# Mutating a nanobody against a Halococcus ArsR regulator

The target is an ArsR family transcriptional regulator from Halococcus.

Target sequence: MTAFSESVEQQRFDRLMSLSPSAKLVFVVLQNDHPLTTQEIHEETLLPPRTARYALNKLTDADIINKRVNPHEPRSQLYTPQPVAER

Starting nanobody, numbered sequentially along the chain: QVQLQESGGGLVQAGGSLRLSCAASGSISSIEVMGWYRQAPGKLRELVAAILSDGGTYYADSVKGRFTISRDNAKNTVYLQMNSLKAEDTAVYYCNALAPLGPRLGDYWGQGTQVTVSS

Structure prediction before any mutation:
């Protein structure tokens, strides 16, 4: 059902727009290059590690990105984006 | 809805300085992030400096202390002041902006300006 799918993606977009500019930067980097670790996000966004981690937490809590355990380094996290509205 | 026009590139000797400009037009009040990327031949494009709408500025380690990003809101222009230039800074520099485009977050690019640092 495209109408329901668009609604979920529109809701994600609306939540993304309410977040900080740093969270938006992290999201766009992930759209273009995923999966990434927290360290790779820090490097690609230039955000300090604490700022990048905070942004990742906000994005995860808002259900805009997915977090999963890195199978090769279980204490490390991998992040991937979820679809947002693109019309 | 955001157009970016770069200027200020050129040839400079090592140790010299250049100032790049990026004039933004269109829906500029919605810009969340502006930044400068660079791409040297055979290399991946990399972000070297960013300025966020909340005023935060961030730099790649390779340019910290030498490059300064700033914004003149009256002119809707972002600058990259590049001091103590090195041969390794030779690249095409691209202005980038993140801004909403309707129901999406748009990723806007300038045409690029060549910076060449001779040693």
């Amino acid at each position: 059902m495209t109408a329901f799918s668009e609604s979920v993606e529109q809701q994600r977009f609306d939540r993304l727009m309410s977040l900080s500019p740093s969270a938006k930067l992290v999201f766009v980097v992930l759209q273009n290059d995923h999966p990434l670790t927290t360290q790779e996000i820090h490097e690609e966004t230039l955000l300090p590690p604490r700022t990048a981690r905070y942004a990742l937490n906000k994005l995860t809590d808002a259900d805009i990105i997915n977090k999963r355990v890195n199978p090769h380094e279980p204490r490390s996290q991998l992040y991937t984006p979820q679809p947002v509205a693109e019309r | 809805q955001v157009q970016l026009q770069e200027s200020g590139g050129g040839l400079v000797q090592a140790g010299g300085s250049l100032r790049l400009s990026c004039a933004a037009s269109g829906s500029i009040s919605s810009i969340e992030v502006m930044g400068w990327y660079r791409q040297a031949p055979g290399k991946l494009r990399e972000l070297v400096a960013a300025i966020l709408s909340d005023g935060g500025t961030y730099y790649a380690d390779s340019v910290k202390g030498r490059f300064t990003i700033s914004r003149d809101n009256a002119k809707n222009t972002v600058y990259l002041q590049m001091n103590s230039l090195k041969a390794e800074d030779t690249a095409v520099y691209y202005c980038n902006a993140l801004a909403p485009l309707g129901p999406r977050l748009g990723d806007y690019w300038g045409q690029g300006t060549q910076v060449t640092v001779s040693s």

All structures and binding outcomes here are computed predictions, not measurements.

## 1. Y59A

Y59A is a predicted loss for binding. Tyr59, in the nanobody's CDR2, only grazes target Leu46, yet the alanine variant has no reliable pose. So slight a contact hardly explains this; the ring may instead support the nanobody's own structure.

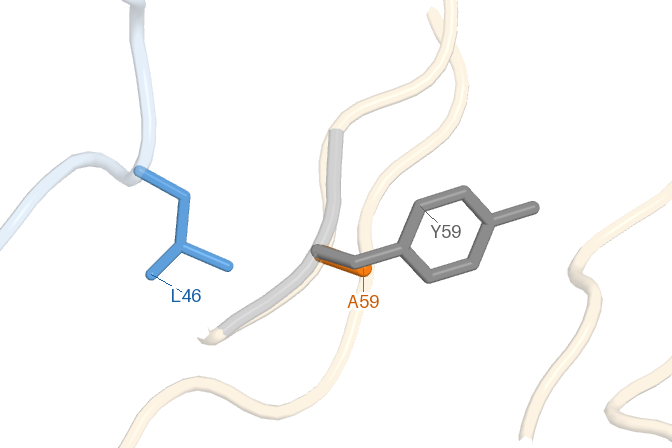
Y59A laid onto the earlier pose near target Leu46, with the old side chain gray, the new one orange and target residues blue. Throughout, dashed lines are the polar contacts of just the one model drawn; the description keeps to bonds found in a majority of the models.

## 2. Y58S

Y58S likely disfavors complex formation. The neighboring CDR2 tyrosine lies against target Leu46, Leu47 and Pro48, and with serine the complex is no longer placed convincingly. A small polar side chain probably leaves this greasy patch uncovered.

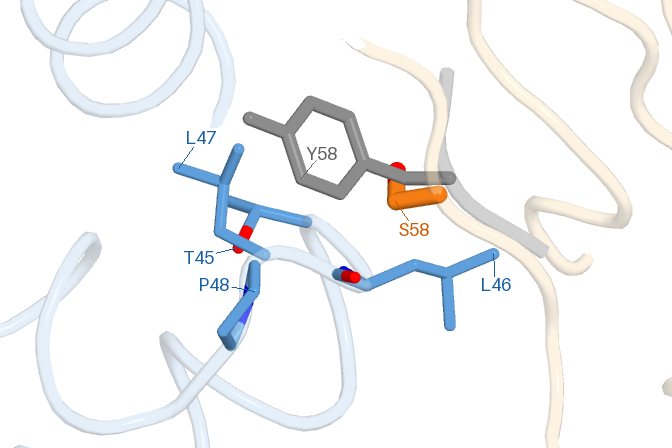
Y58S with target Thr45, Leu46, Leu47 and Pro48.

## 3. Y58L

The Y58L variant is predicted to bind tighter than the starting nanobody, and it is carried forward. Leucine keeps the contacts with target Leu46 and Leu47 but gives up Pro48. Binder Ala60 now meets Leu46, while binder Leu52 loses target Pro21 and Ser22. The patch seems to need nonpolar bulk, though not necessarily a ring.

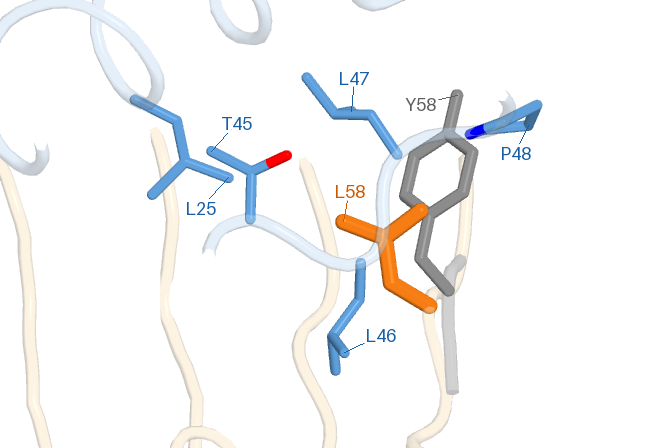
Y58L with target Leu25 and Thr45 through Pro48.

## 4. L105Q

The binder carrying L105Q falls far short of the best design so far in predicted binding. Leu105, in CDR3, rests on target Met17, Lys24 and Val28, and the glutamine variant finds no credible pose. Glutamine is similar in size, so the likely cost is placing an amide against a largely hydrocarbon surface.

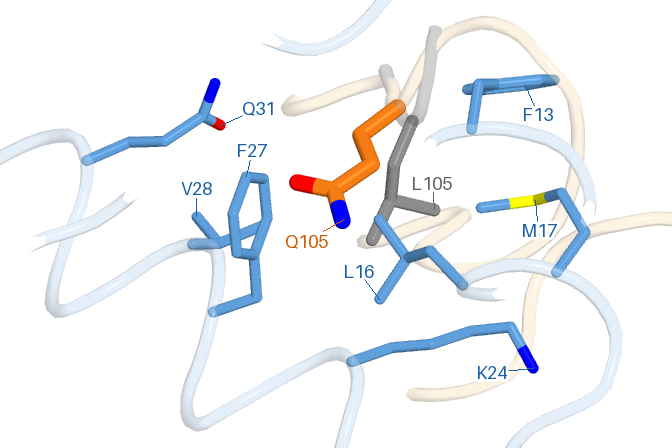
L105Q laid onto the earlier pose, among target residues including Met17, Lys24 and Val28.

## 5. L98F

L98F is a large predicted loss for binding. Leu98, also in CDR3, sits against Leu25 and Val28 on a target helix. Phenylalanine is hydrophobic too, yet yields no dependable pose, suggesting that the space cannot take a larger, rigid ring.

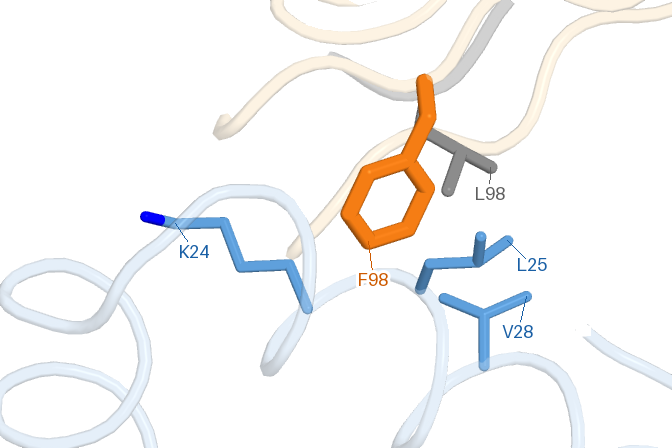
L98F laid onto the earlier pose, with target Lys24, Leu25 and Val28.

## 6. E32K

E32K likely disfavors complex formation strongly. Glu32, in CDR1, lies along target Lys24 and forms a salt bridge with it. The lysine variant cannot be placed with confidence, plausibly because it removes that pairing and brings like charges together.

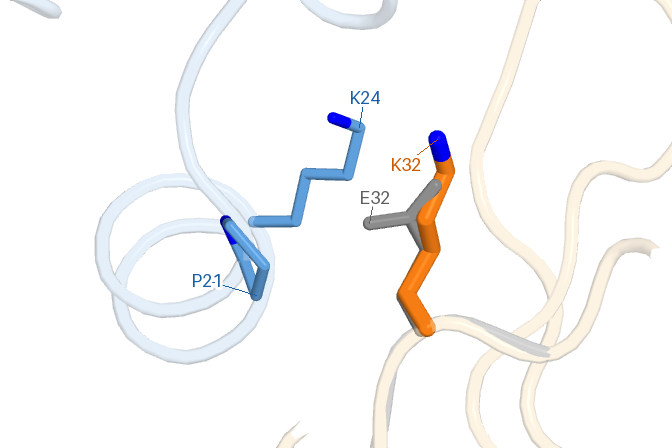
E32K laid onto the earlier pose, with target Pro21 and Lys24.

## 7. L105G

The L105G variant is expected to bind far more weakly than the best design so far, and its pose is uncertain. Glycine has no side chain to cover target Met17, Lys24 and Val28, and may also loosen CDR3. Together with the glutamine result, this points to a need for hydrophobic filling.

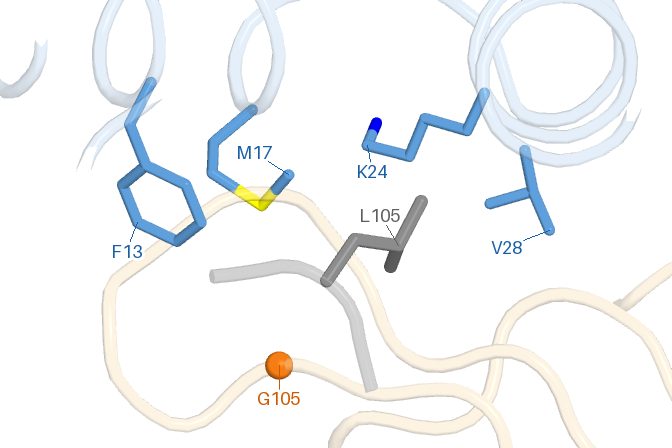
L105G laid onto the earlier pose, with target Phe13, Met17, Lys24 and Val28.

## 8. L98N

With L98N, the binder badly underperforms the best design so far in modelled binding, and no trustworthy pose emerges. Asparagine is branched much like leucine, but offers polar atoms to target Leu25 and Val28, whose side chains cannot hydrogen bond. This position appears to be selective for both shape and hydrophobicity.

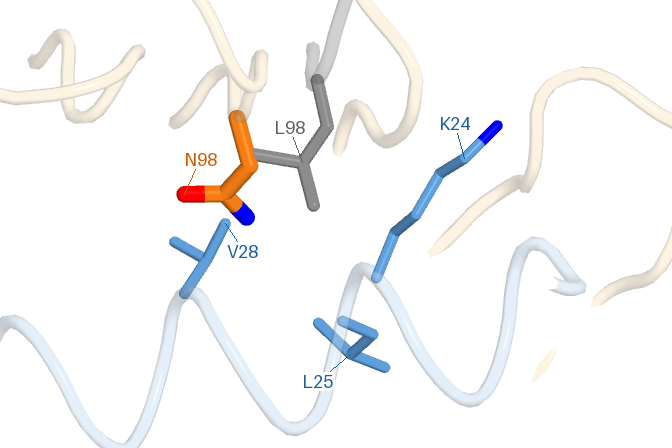
L98N with target Lys24, Leu25 and Val28.

## 9. L58A

L58A is a heavy loss for predicted binding. Binder Leu58 covers the target's Leu46–Leu47 loop, whereas the alanine variant has no convincing pose. Alanine fails as serine did despite being nonpolar, so reach probably matters here.

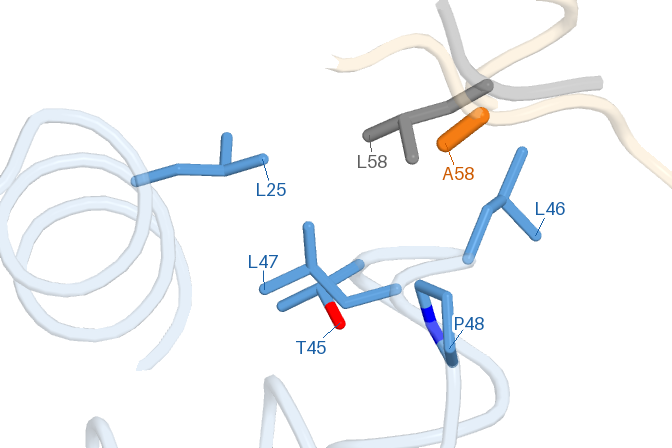
L58A with target Leu25 and Thr45 through Pro48.

## 10. E32L

E32L likely weighs heavily against complex formation, and leaves the pose unresolved. Leucine could in principle lie along the stem of target Lys24, but cannot pair with its charge. Since a neutral replacement fails as well as a positive one, the salt bridge itself seems important.

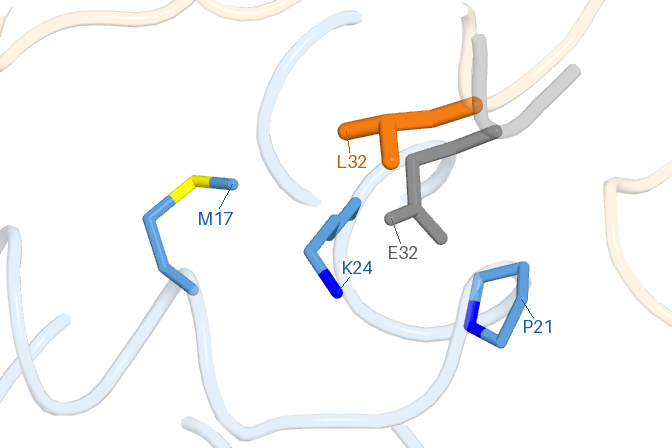
E32L with target Met17, Pro21 and Lys24.

## 11. P100M + D107N

The P100M + D107N variant is predicted to bind far tighter, and becomes the best design so far. Both mutations are in CDR3. Pro100 only brushed target Met17, whereas methionine packs against both Phe13 and Met17. Asp107 scarcely reached target Val28 and Asn32, whereas asparagine, whose amide can both donate and accept, hydrogen bonds to Gln31 and Asn32.

Elsewhere, binder Val33 settles on target Lys24 and Leu25, and binder Glu32 shifts its packing from Lys24 to Met17. Binder Leu58 loses target Leu46, and binder Leu98 loses Leu25. With both mutations made together, neither can take the credit alone.

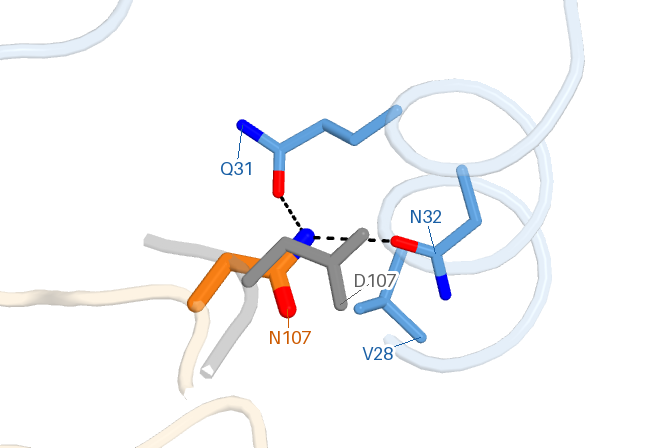
D107N, with the old binder laid onto the new pose, beside target Val28, Gln31 and Asn32.

## 12. S53Q

Carrying S53Q, the binder roughly matches the best design so far in predicted binding, so serine stays. Ser53, in CDR2, skims target Pro21 and Lys24, while the longer glutamine hydrogen bonds to Lys24. That bond may only repay the cost of shedding water and ordering a flexible side chain.

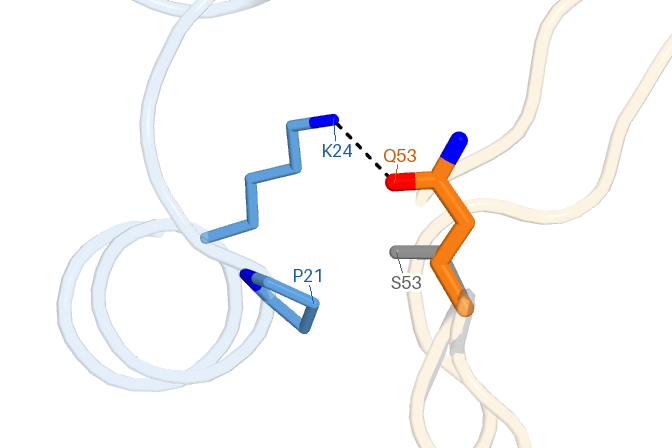
S53Q with target Pro21 and Lys24.

## 13. L58V + Y59F

L58V + Y59F is predicted to be binding-neutral and is not kept. Leu58 contacts target Leu47, whereas valine meets Leu25 and Leu46, so hydrophobic contact is redistributed. Phe59 grazes target Leu46 just as tyrosine did, and binder Trp109 loses a hydrogen bond to target Asn32. At least in combination, a shorter branched side chain and a missing hydroxyl seem tolerable.

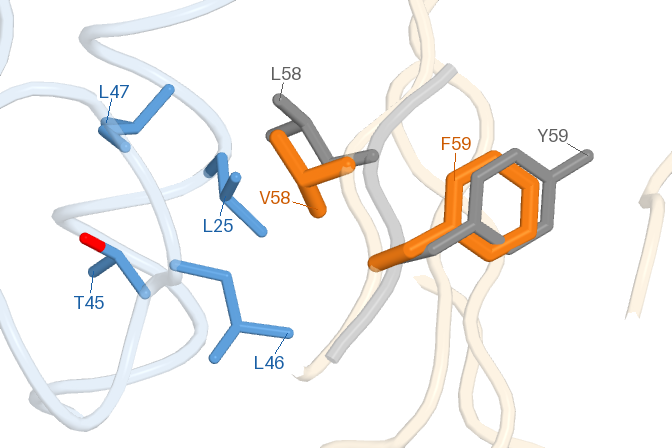
L58V + Y59F with target Leu25, Thr45, Leu46 and Leu47.

## 14. Y59L

Y59L likely leaves complex formation unaffected, and tyrosine is retained. Leucine makes the same glancing contact with target Leu46. Binder Leu58 regains Leu46, while the bond from binder Trp109 to target Asn32 is lost. Set beside the alanine result, this suggests that position 59 needs some bulk but not aromaticity.

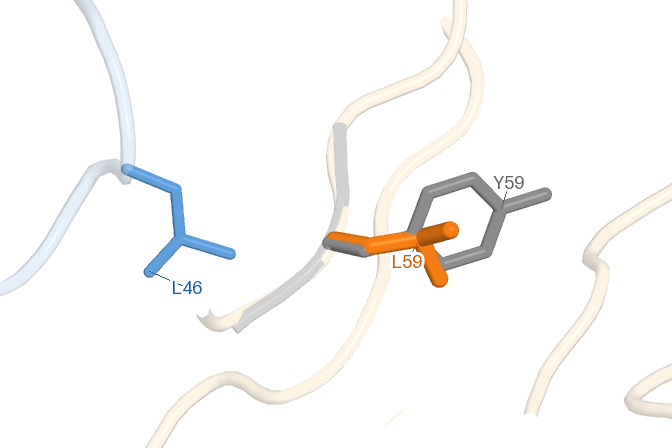
Y59L with target Leu46.

## 15. L58Y

The L58Y variant and the best design so far are expected to bind about equally, so leucine remains. The restored tyrosine extends contact from target Leu47 to Leu46 and Pro48, and binder Ala50 picks up target Leu25. Against that, binder Ala60 loses Leu46, and binder Trp109 loses its bond to target Asn32. Leucine's earlier advantage is not evident with the new CDR3, so it may depend on context.

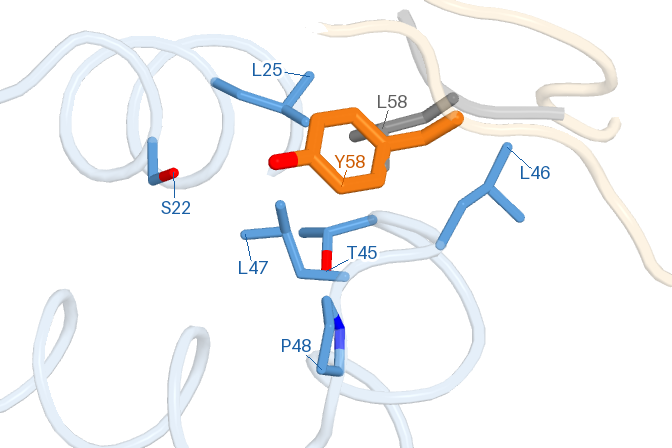
L58Y with target Ser22, Leu25 and Thr45 through Pro48.

## 16. M100A

With M100A, the binder outperforms the best design so far in predicted binding, and the mutation is kept. Alanine holds on to target Phe13 but gives up Met17. The backbone of binder Pro103 now hydrogen bonds to target Gln10, binder Leu105 reaches target Val84, and binder Glu32 lies along Lys24 again, although the Trp109 bond to target Asn32 goes. The smaller side chain may let CDR3 seat better, and methionine's bulk is apparently unnecessary.

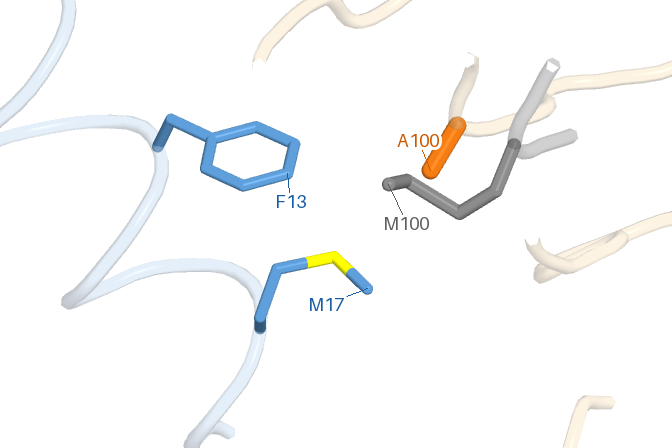
M100A with target Phe13 and Met17.

## The best design and what the target wants

The best design overall is Y58L + P100A + D107N relative to the start. It is predicted to bind far better, with a confidently modelled interface.

Final sequence: QVQLQESGGGLVQAGGSLRLSCAASGSISSIEVMGWYRQAPGKLRELVAAILSDGGTLYADSVKGRFTISRDNAKNTVYLQMNSLKAEDTAVYYCNALAALGPRLGNYWGQGTQVTVSS

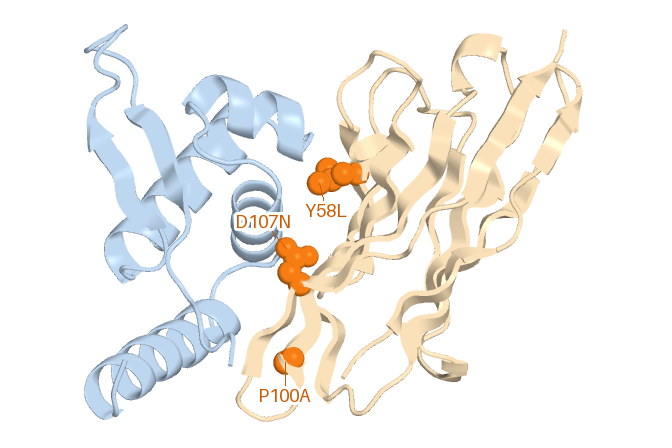
The whole final complex, with the target pale blue, the binder pale orange and side chains that differ from the start as orange spheres.

The predictions favor a hydrophobic center with well-placed polar partners. In CDR1, binder position 32 wants its acidic side chain opposite target Lys24. In CDR3, leucine suits position 98, against target Val28, and position 105, which ends up against target Phe13 and Val84 while pairing backbones with Ala85. Alanine is preferred to methionine at position 100, beside target Phe13. Asn107 complements target Gln31 and Asn32, though it is never tested alone; binder Tyr37 and Asn96 also hydrogen bond to Asn32.

At the target's Leu46–Leu47 loop, the predictions favor a substantial hydrophobic side chain at binder position 58: leucine, tyrosine or, alongside Phe59, valine. Position 59 likewise appears to need bulk, despite scarcely touching the target.

They disfavor removing or reversing the charge at binder position 32, a ring or an amide at 98, glutamine or glycine at 105, alanine or serine at 58, and alanine at 59. An added hydrogen bond, as at position 53, need not improve predicted binding.